# Reading the interface between a minibinder and a putative adhesin

The starting design is a 68-residue minibinder of three helices, lying across the strands and loops of its target, a putative adhesin from Micrococcales.

Target sequence, possibly a single domain of the protein: MTQEWSIEGPRVLDIGGEGERVDALTVMVVGGRVDVVTHDDSPTARLEVTSVEGLPVRVRYDGSTLTVTHGKDDDHSVIEMIKRTVESFGRNKVVLSLSVPEGATTSVSTVSATGLVSGVRAKVSANTVSGRMTLSDLRGPLEVNTVSGAVDCTDVEGALSVNGVSGAVTVQAGRLPSAEVNTVSGDIALDLLDGRCRVESNSVSGDVTVRAPLLGYDVEGHTATGQVVVDGRQLSAGGRRGGFGFGRGGQLVEGDGELRVRASAVSGSIVVLRSSARVDGAGAPQDAPAPQDARGPQDAQDAQDAHDGEEGR

Starting design: SPLKRAAKKVIGIMKEFVAISDMSDEEEREAFAQLDEIERMVDNGEDTVRELGQLIEDFAAEFARLVT

Modelled complex:
């Protein structure tokens, strides 16, 4: 049986139980703050609403899916809807937190609200227009969609999909079997603990950086006017006809290619960095590899043909 | 094409927010019309991806100002 609540101020709800489990959470809010955390010892969810400004928070539970929406009701009474819209001019802001079973698939969508999602052991979808989202300690597929909001991920494991316009997305301590990253101008940074990862990246002017342990790698990248840098080596396009560059990049393979990167951009740069390996010797930490590895030539291809012997020492 | 799919995903999310937003019926209708037009431009490849990204950002900024 479906249960519904309309929340206009501070409220605590316990949802589920009596043979029902919260298997999925969907949150859609406009402004304010949403925190989602998890537990592993109960099939129920707990919602705590601290404040509500503007329209009520609508909560619905159908015996499996918990839906929390801060926005206009889908009520079809036109006259009542018009009056409520006029009276609720301006700020729709909510401060709420949820604790859900860690196995619940979780979708959090915000316009400007700050969001936090932690501890989920199922698929997570994080969507924002301009809000900041913090995602941590996640295990399962992760989808991130942002227009201009910044999204920070830490300690995440699973397949990653990022779609953005100008919002920056960072992943720290990632264990990603695969990552698909698409952005127009937003910068994407993946700092990986596991060097076995397949990365597909497409951008226009946004920069994409992948930092990982160097087991082996197979990196192919192309950009029209940006740079492709792999382990301190700047790649240049193979074979330039007419003596002018029409793109930068190429392919670099080391070892068994455990890190596989396929990336393209227009003016954005593509950078693959060697992380400090987990060197757990006493007193022997390694910093992130500086691009001090100058053994690869710079993009001397532009200048190589014009003269005798400067590059070959 | 992957950037085209990404743009459509973001447009889809914007449409979901328009559907629940606190807007007049006329504002909602215009917002959907703008998003439908941007999506059609994405599908037809009528502008560069950079220009389409700017259109999405401009819509999103105006939408956020209107509803927050």
């Amino acid at each position: 049986m479906t249960q519904e609540w309309s929340i206009e101020g501070p409220r605590v709800l316990d949802i589920g139980g009596e043979g029902e489990r919260v298997d999925a959470l969907t949150v859609m809010v406009v402004g304010g703050r949403v925190d989602v955390v998890t537990h592993d010892d109960s099939p129920t969810a707990r919602l705590e609403v601290t404040s509500v400004e503007g329209l009520p928070v609508r909560v619905r539970y159908d015996g499996s899916t918990l839906t929390v929406t801060h926005g206009k009701d889908d009520d079809h009474s036109v006259i009542e809807m018009i009056k409520r819209t006029v009276e609720s001019f301006g700020r729709n802001k909510v401060v709420l937190s949820l604790s859900v079973p860690e196995g619940a698939t979780t979708s959090v969508s915000t316009v400007s609200a700050t969001g936090l999602v932690s501890g989920v052991r199922a698929k997570v979808s994080a969507n924002t227009v301009s809000g900041r989202m913090t995602l941590s300690d996640l295990r399962g597929p992760l989808e991130v969609n942002t227009v201009s909001g910044a999204v920070d991920c830490t300690d995440v494991e699973g397949a990653l999909s990022v779609n953005g316009v100008s919002g920056a997305v960072t992943v720290q301590a990632g264990r990603l079997p695969s990552a698909e990253v698409n952005t127009v101008s937003g910068d994407i940074a993946l700092d990986l603990l596991d060097g076995r990862c397949r990365v597909e990246s497409n951008s226009v002017s946004g920069d994409v950086t992948v930092r990982a342990p160097l087991l082996g790698y197979d990196v192919e990248g192309h950009t029209a006017t940006g740079q492709v840098v792999v382990d301190g080596r700047q790649l240049s396009a193979g074979g330039r006809r007419g003596g002018f560059g029409f793109g930068r990049g190429g392919q670099l393979v080391e070892g068994d290619g455990e890190l596989r990167v396929r990336a393209s951009a227009v003016s954005g740069s593509i950078v693959v960095l060697r992380s400090s390996a987990r060197v757990d010797g006493a007193g022997a930490p390694q910093d992130a590899p500086a691009p001090q590895d100058a053994r690869g030539p710079q993009d001397a291809q532009d200048a190589q043909d014009a003269h005798d012997g400067e590059e070959g020492r | 094409s992957p950037l085209k799919r990404a743009a459509k995903k973001v447009i889809g999310i914007m449409k979901e927010f328009v559907a629940i937003s606190d807007m007049s019926d006329e504002e909602e209708r215009e917002a959907f019309a703008q998003l439908d037009e941007i999506e059609r431009m994405v599908d037809n490849g009528e502008d560069t991806v950079r220009e389409l990204g700017q259109l999405i950002e401009d819509f999103a900024a105006e939408f956020a100002r209107l509803v927050t």

Binder helix 1 runs across the strands, from target N202 at one end to target M28 at the other. Helix 3 follows a row of loop valines, target V204, V165, V147 and V111, while helix 2 offers a salt bridge to target K72.

Every structure and binding outcome here is a computed prediction, with no measured affinity behind it. Each mutant is built on, and compared with, the best design so far, called the incumbent.

## A6V and M23G

Problem: Binder A6, in helix 1, rests against target N163 and N182, and binder M23, in a loop, grazes target K72. What follows from A6V with M23G?

Solution: The pair is expected to hurt, so the starting design stays. The binder shifts, V6 keeps target N182 but loses N163, and contacts rearrange along helix 1. A branched valine may fit poorly so near the strands, or glycine may loosen the loop; this mutant cannot separate the two.

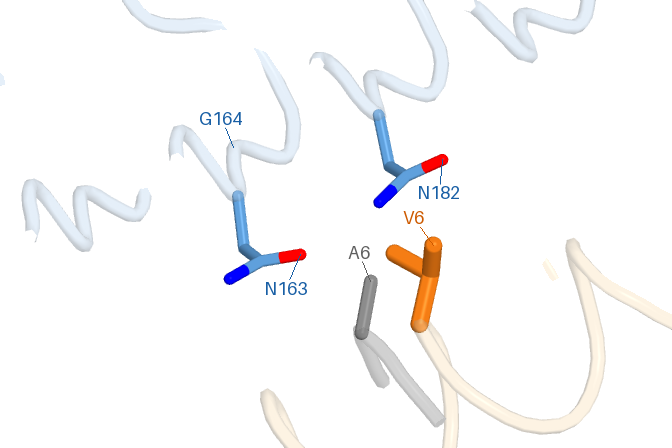
A6V beside target N163, G164 and N182, with the old side chain gray, the new one orange and target residues blue. These views use one predicted model apiece and draw its polar contacts as dashes; the text goes by what most predictions agree on, which may be fewer bonds.

## M14Q and I56A

Problem: Binder M14, in helix 1, touches target V129, and binder I56, in helix 3, touches target V147. How does the design fare with M14Q and I56A?

Solution: These substitutions are expected to hurt badly, and neither is kept. The binder can no longer be placed reliably, so there are no new contacts to read. Making one side chain polar while shortening the other plausibly strips hydrophobic cover from the target's valines, though the share of each is unknown.

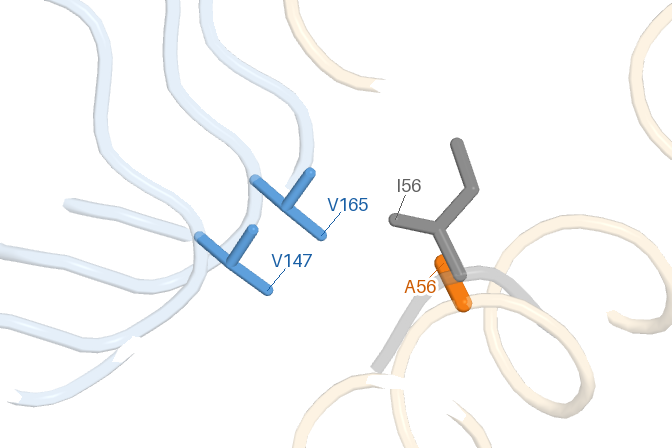
I56A near target V147 and V165, with the mutant laid onto the earlier design's pose.

## M14F and A19Y

Problem: In helix 1, binder M14 meets target V129, while binder A19 only brushes target K72 and D74. What do the aromatic substitutions M14F and A19Y do?

Solution: Together they are expected to hurt, and the incumbent stands. F14 lies against target V147 and V165, and Y19 hardly reaches target K72. The pose moves, and binder I56 loses target V147 while binder F17 loses target M28. The ring at position 14 may compete with helix 3 for room, but the tyrosine could also contribute.

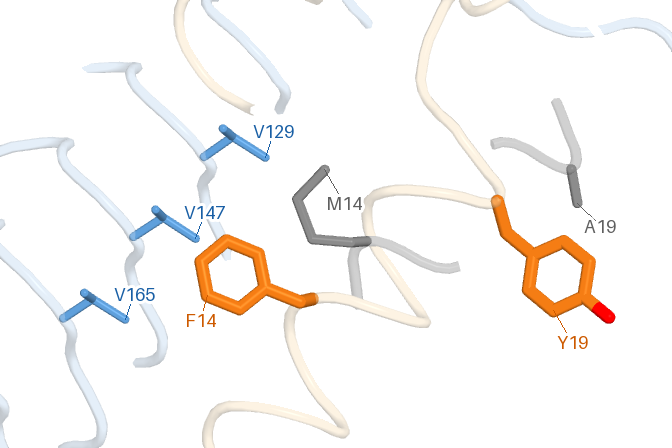
M14F and A19Y, with target V129, V147 and V165.

## S21A

Problem: Binder S21, in the loop after helix 1, makes only glancing contact with target K72. Does removing its hydroxyl with S21A matter?

Solution: S21A is expected to help, and this mutant becomes the incumbent. Alanine itself still only skims target K72. Elsewhere, binder F17 gains target V129, binder D22 forms a hydrogen bond to target N92, and binder T68 leaves target V30. The benefit is probably indirect, perhaps from how the loop settles.

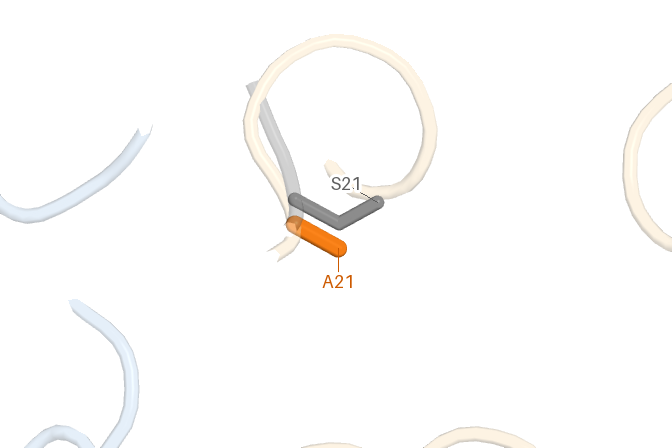
S21A, with no target residue near enough to draw.

## P2Q

Problem: Binder P2 opens helix 1 and sits against target N202. What happens with P2Q?

Solution: Glutamine is expected to hurt, so proline stays. Q2 contacts target E200 and N202 and forms hydrogen bonds to both, so the contacts alone do not explain the result. Exposed hydrogen bonds often gain little over those with water, and proline's rigidity may serve the start of the helix better.

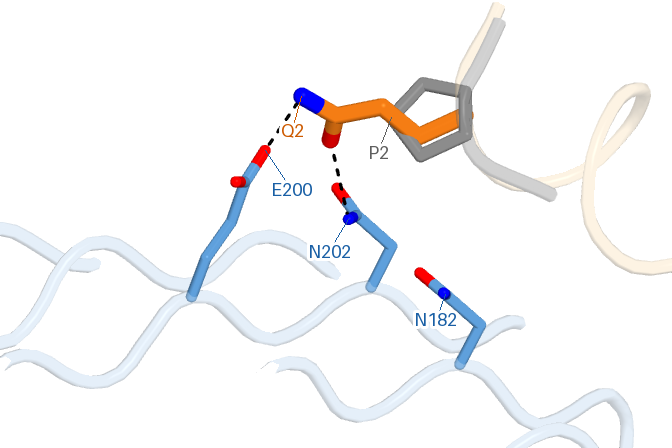
P2Q among target N182, E200 and N202.

## A6Q

Problem: Binder A6 faces two asparagines, target N163 and N182. How does A6Q, which brings an amide of its own, compare?

Solution: It is expected to hurt severely and is dropped. Q6 retains both asparagines, reaches target T183 and forms a hydrogen bond to the backbone of target G164. At the other end, binder T68 loses target S112. The likely trouble is bulk where the helix lies close to the strands, a reading that also fits the mutant carrying A6V.

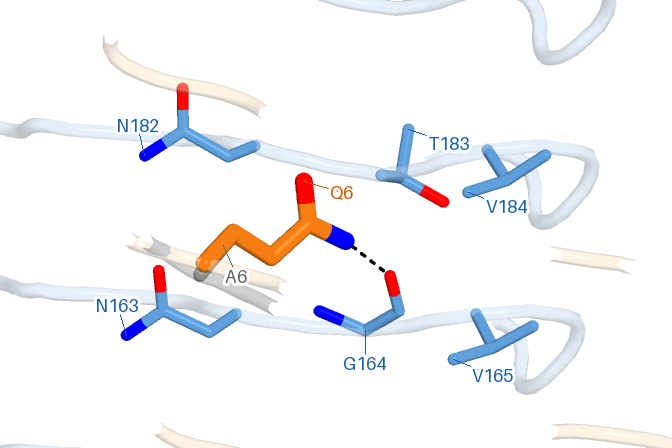
A6Q with target N163, G164, V165, N182, T183 and V184.

## M14L and A64K

Problem: Binder M14 touches target V129, and binder A64, in helix 3, lies at the fringe of target V111, V129 and S130. What comes of M14L with A64K?

Solution: The expected effect is neutral, and the incumbent remains. L14 meets target V147 instead, and K64 forms a hydrogen bond to target S130, while binder T68 loses target V111 and S112. Gains and losses may cancel, as may the effects of the two substitutions.

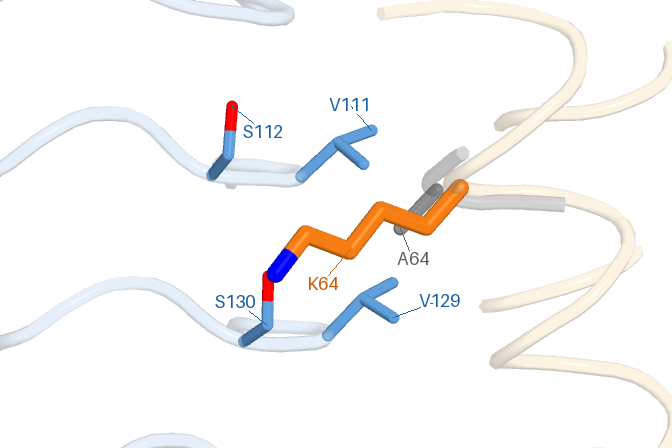
A64K beside target V111, S112, V129 and S130.

## D47G

Problem: Binder D47 lies in the loop between helices 2 and 3, without lasting contact with the target. What does D47G do?

Solution: This substitution is expected to help, and it joins S21A in the incumbent. G47 also stays clear of the target, while binder L3 loses target S203 and binder M14 and F17 lose target V129. These contacts do not account for the gain. Glycine allows backbone angles that other residues resist, so it may ease the turn.

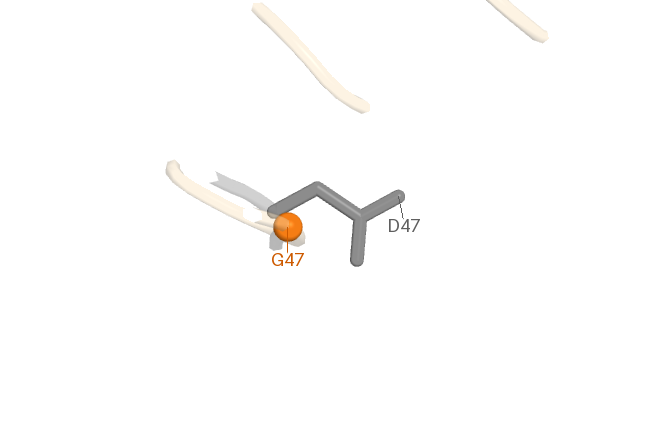
D47G, with no target residue within drawing range.

## E16L

Problem: Binder E16, in helix 1, just grazes target M28. What is the effect of trading charge for a hydrophobic side chain with E16L?

Solution: The trade is expected to hurt, and glutamate is retained. L16 still only grazes target M28, while binder M14 regains target V129 and binder T68 loses target S112. Leucine probably remains largely exposed, giving up a well-solvated charge for little burial.

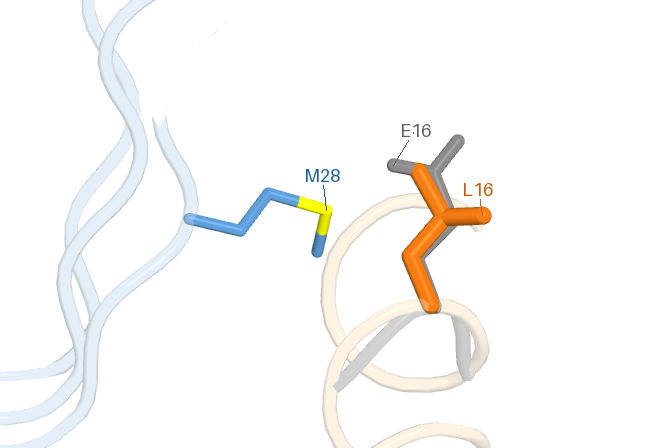
E16L next to target M28.

## T68S

Problem: The binder's last residue, T68, leans on target S112. What changes when T68S removes its methyl group?

Solution: Essentially no difference is expected, and threonine stays. S68 forms a hydrogen bond to target S112, suggesting that either small hydroxyl side chain suits this edge of the interface.

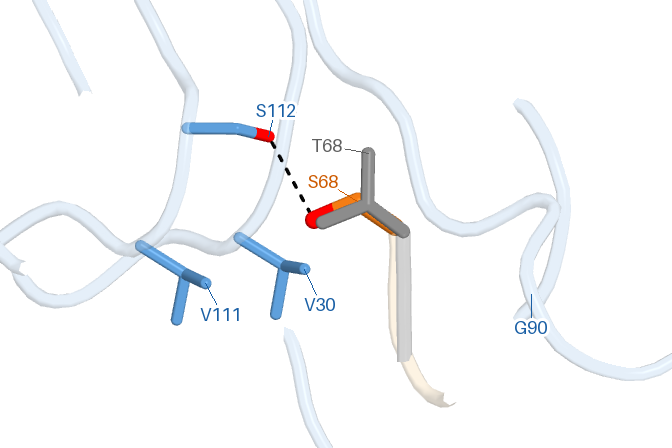
T68S with target V30, G90, V111 and S112.

## V10L and L52I

Problem: Binder V10, in helix 1, makes only faint contact with target T146, V147, N163 and V165. Binder L52, in helix 3, has no regular partner on the target. How do V10L and L52I fare?

Solution: The pair is expected to help, and both enter the incumbent. L10 settles against target N145, N163 and G164, I52 stays off the target, and binder D22 gains contact with target S88. The longer leucine plausibly fills space that valine leaves open. However, I52 may alter the binder's internal packing, and no mutant isolates either substitution.

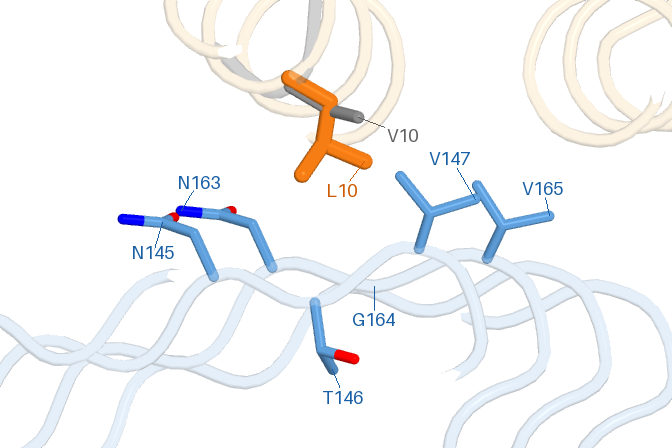
V10L among target N145, T146, V147, N163, G164 and V165.

## M41K

Problem: Binder M41, in helix 2, has no persistent target contact. Does adding a charge with M41K make a difference?

Solution: It is expected neither to help nor to hurt, and is not carried forward. K41 likewise finds no partner on the target, and its charged tip can presumably reach water.

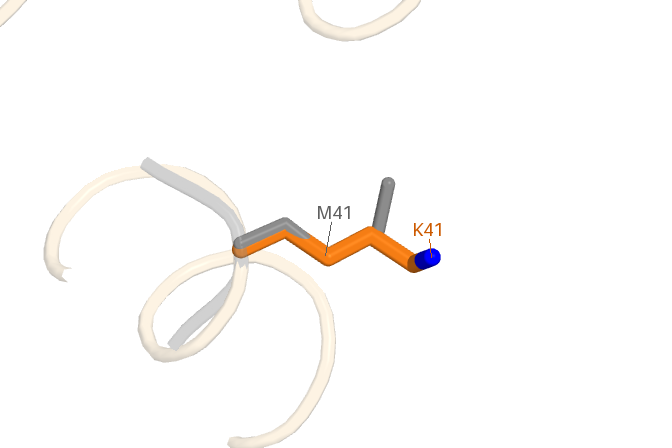
M41K, with no target residue close enough to show.

## E28A

Problem: Binder E28, in helix 2, forms a salt bridge with target K72. What does E28A do to the design?

Solution: Predicted binding is about unchanged, and the incumbent keeps E28. The bridge disappears and binder R50 loses target V204, while binder V67 gains target V111 and binder T68 gains target V30. The bridge may be worth little in water, or the new contacts may compensate.

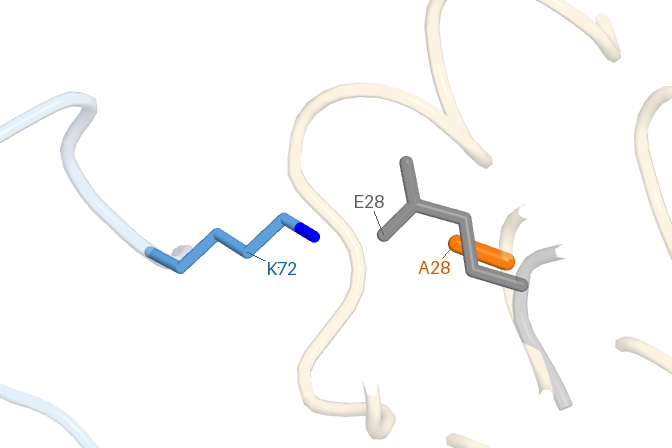
E28A beside target K72.

## L55M

Problem: The binder's L55, in helix 3, makes no sustained contact with the target. What follows from L55M?

Solution: The mutant is expected to be level with the incumbent, which stays. M55 does not engage the target either; binder T68 gains target V30 and binder D22 loses target S88. A hydrophobic residue of similar size probably does the same job within the binder.

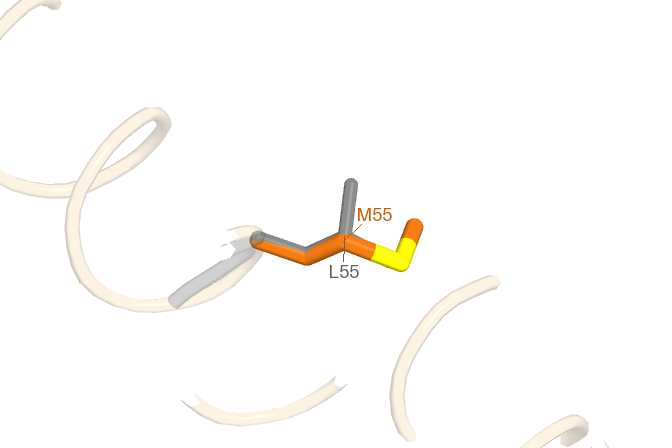
Binder L55M, with no target residue near enough to appear.

## P2N and A6Q

Problem: Binder P2 rests on target N202, and binder A6 on target N163 and N182. What happens when P2N accompanies A6Q?

Solution: The combination is expected to hurt greatly, and neither is adopted. Binder N2 forms a hydrogen bond to target E200. Q6 keeps both asparagines and bonds to the backbone of target G164 and N182, while binder L10 loses target G164. Since A6Q alone is very costly in an earlier incumbent, crowding at position 6 is the likely main cause; the part played by P2N is unresolved.

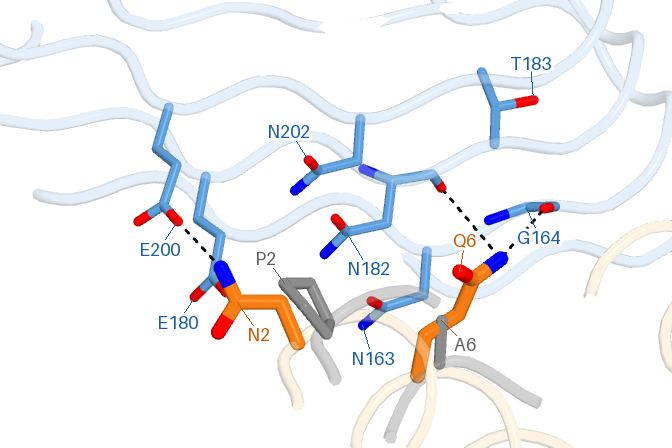
A6Q and P2N with target N163, G164, E180, N182, T183, E200 and N202.

## V10L, S21A, D47G and L52I together

The best design overall carries these four substitutions. Together they are expected to help greatly relative to the start, and the interface is predicted with confidence.

Final design: SPLKRAAKKLIGIMKEFVAIADMSDEEEREAFAQLDEIERMVDNGEGTVREIGQLIEDFAAEFARLVT

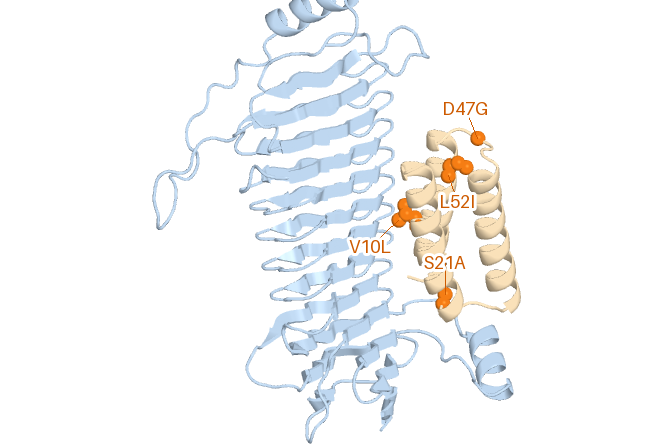
The whole final complex, with the target pale blue, the binder pale orange and side chains that differ from the start as orange spheres.

## What this target wants from a binder

The predictions favor a helix lying close along the target's strands, with side chains sized to the available room. On the binder, that means proline at 2 against target N202 and a small alanine at 6 against target N163 and N182. Leucine at 10, favored in company with isoleucine at 52, reaches target N145, N163 and G164. Binder L3, I13, F17 and I20 extend this nonpolar face, and binder R5 and K9 pair with target E180 and E143, although no mutant tests these positions.

Along the target's loop valines, the models favor hydrophobic cover from binder V49, I56, A60, F63 and V67, with a small hydroxyl residue at 68 beside target S112. Binder position 14 appears to suit methionine or leucine, though it is only ever changed alongside another position. In the binder's loops, alanine at 21 and glycine at 47 are favored despite little or no target contact.

The predictions argue against bulk at binder position 6, glutamine at 2, leucine at 16, paired aromatics at 14 and 19, and reducing hydrophobic cover at 14 and 56 together. Added hydrogen bonds are no assurance of better predicted binding on this surface, where the models appear to favor a close fit.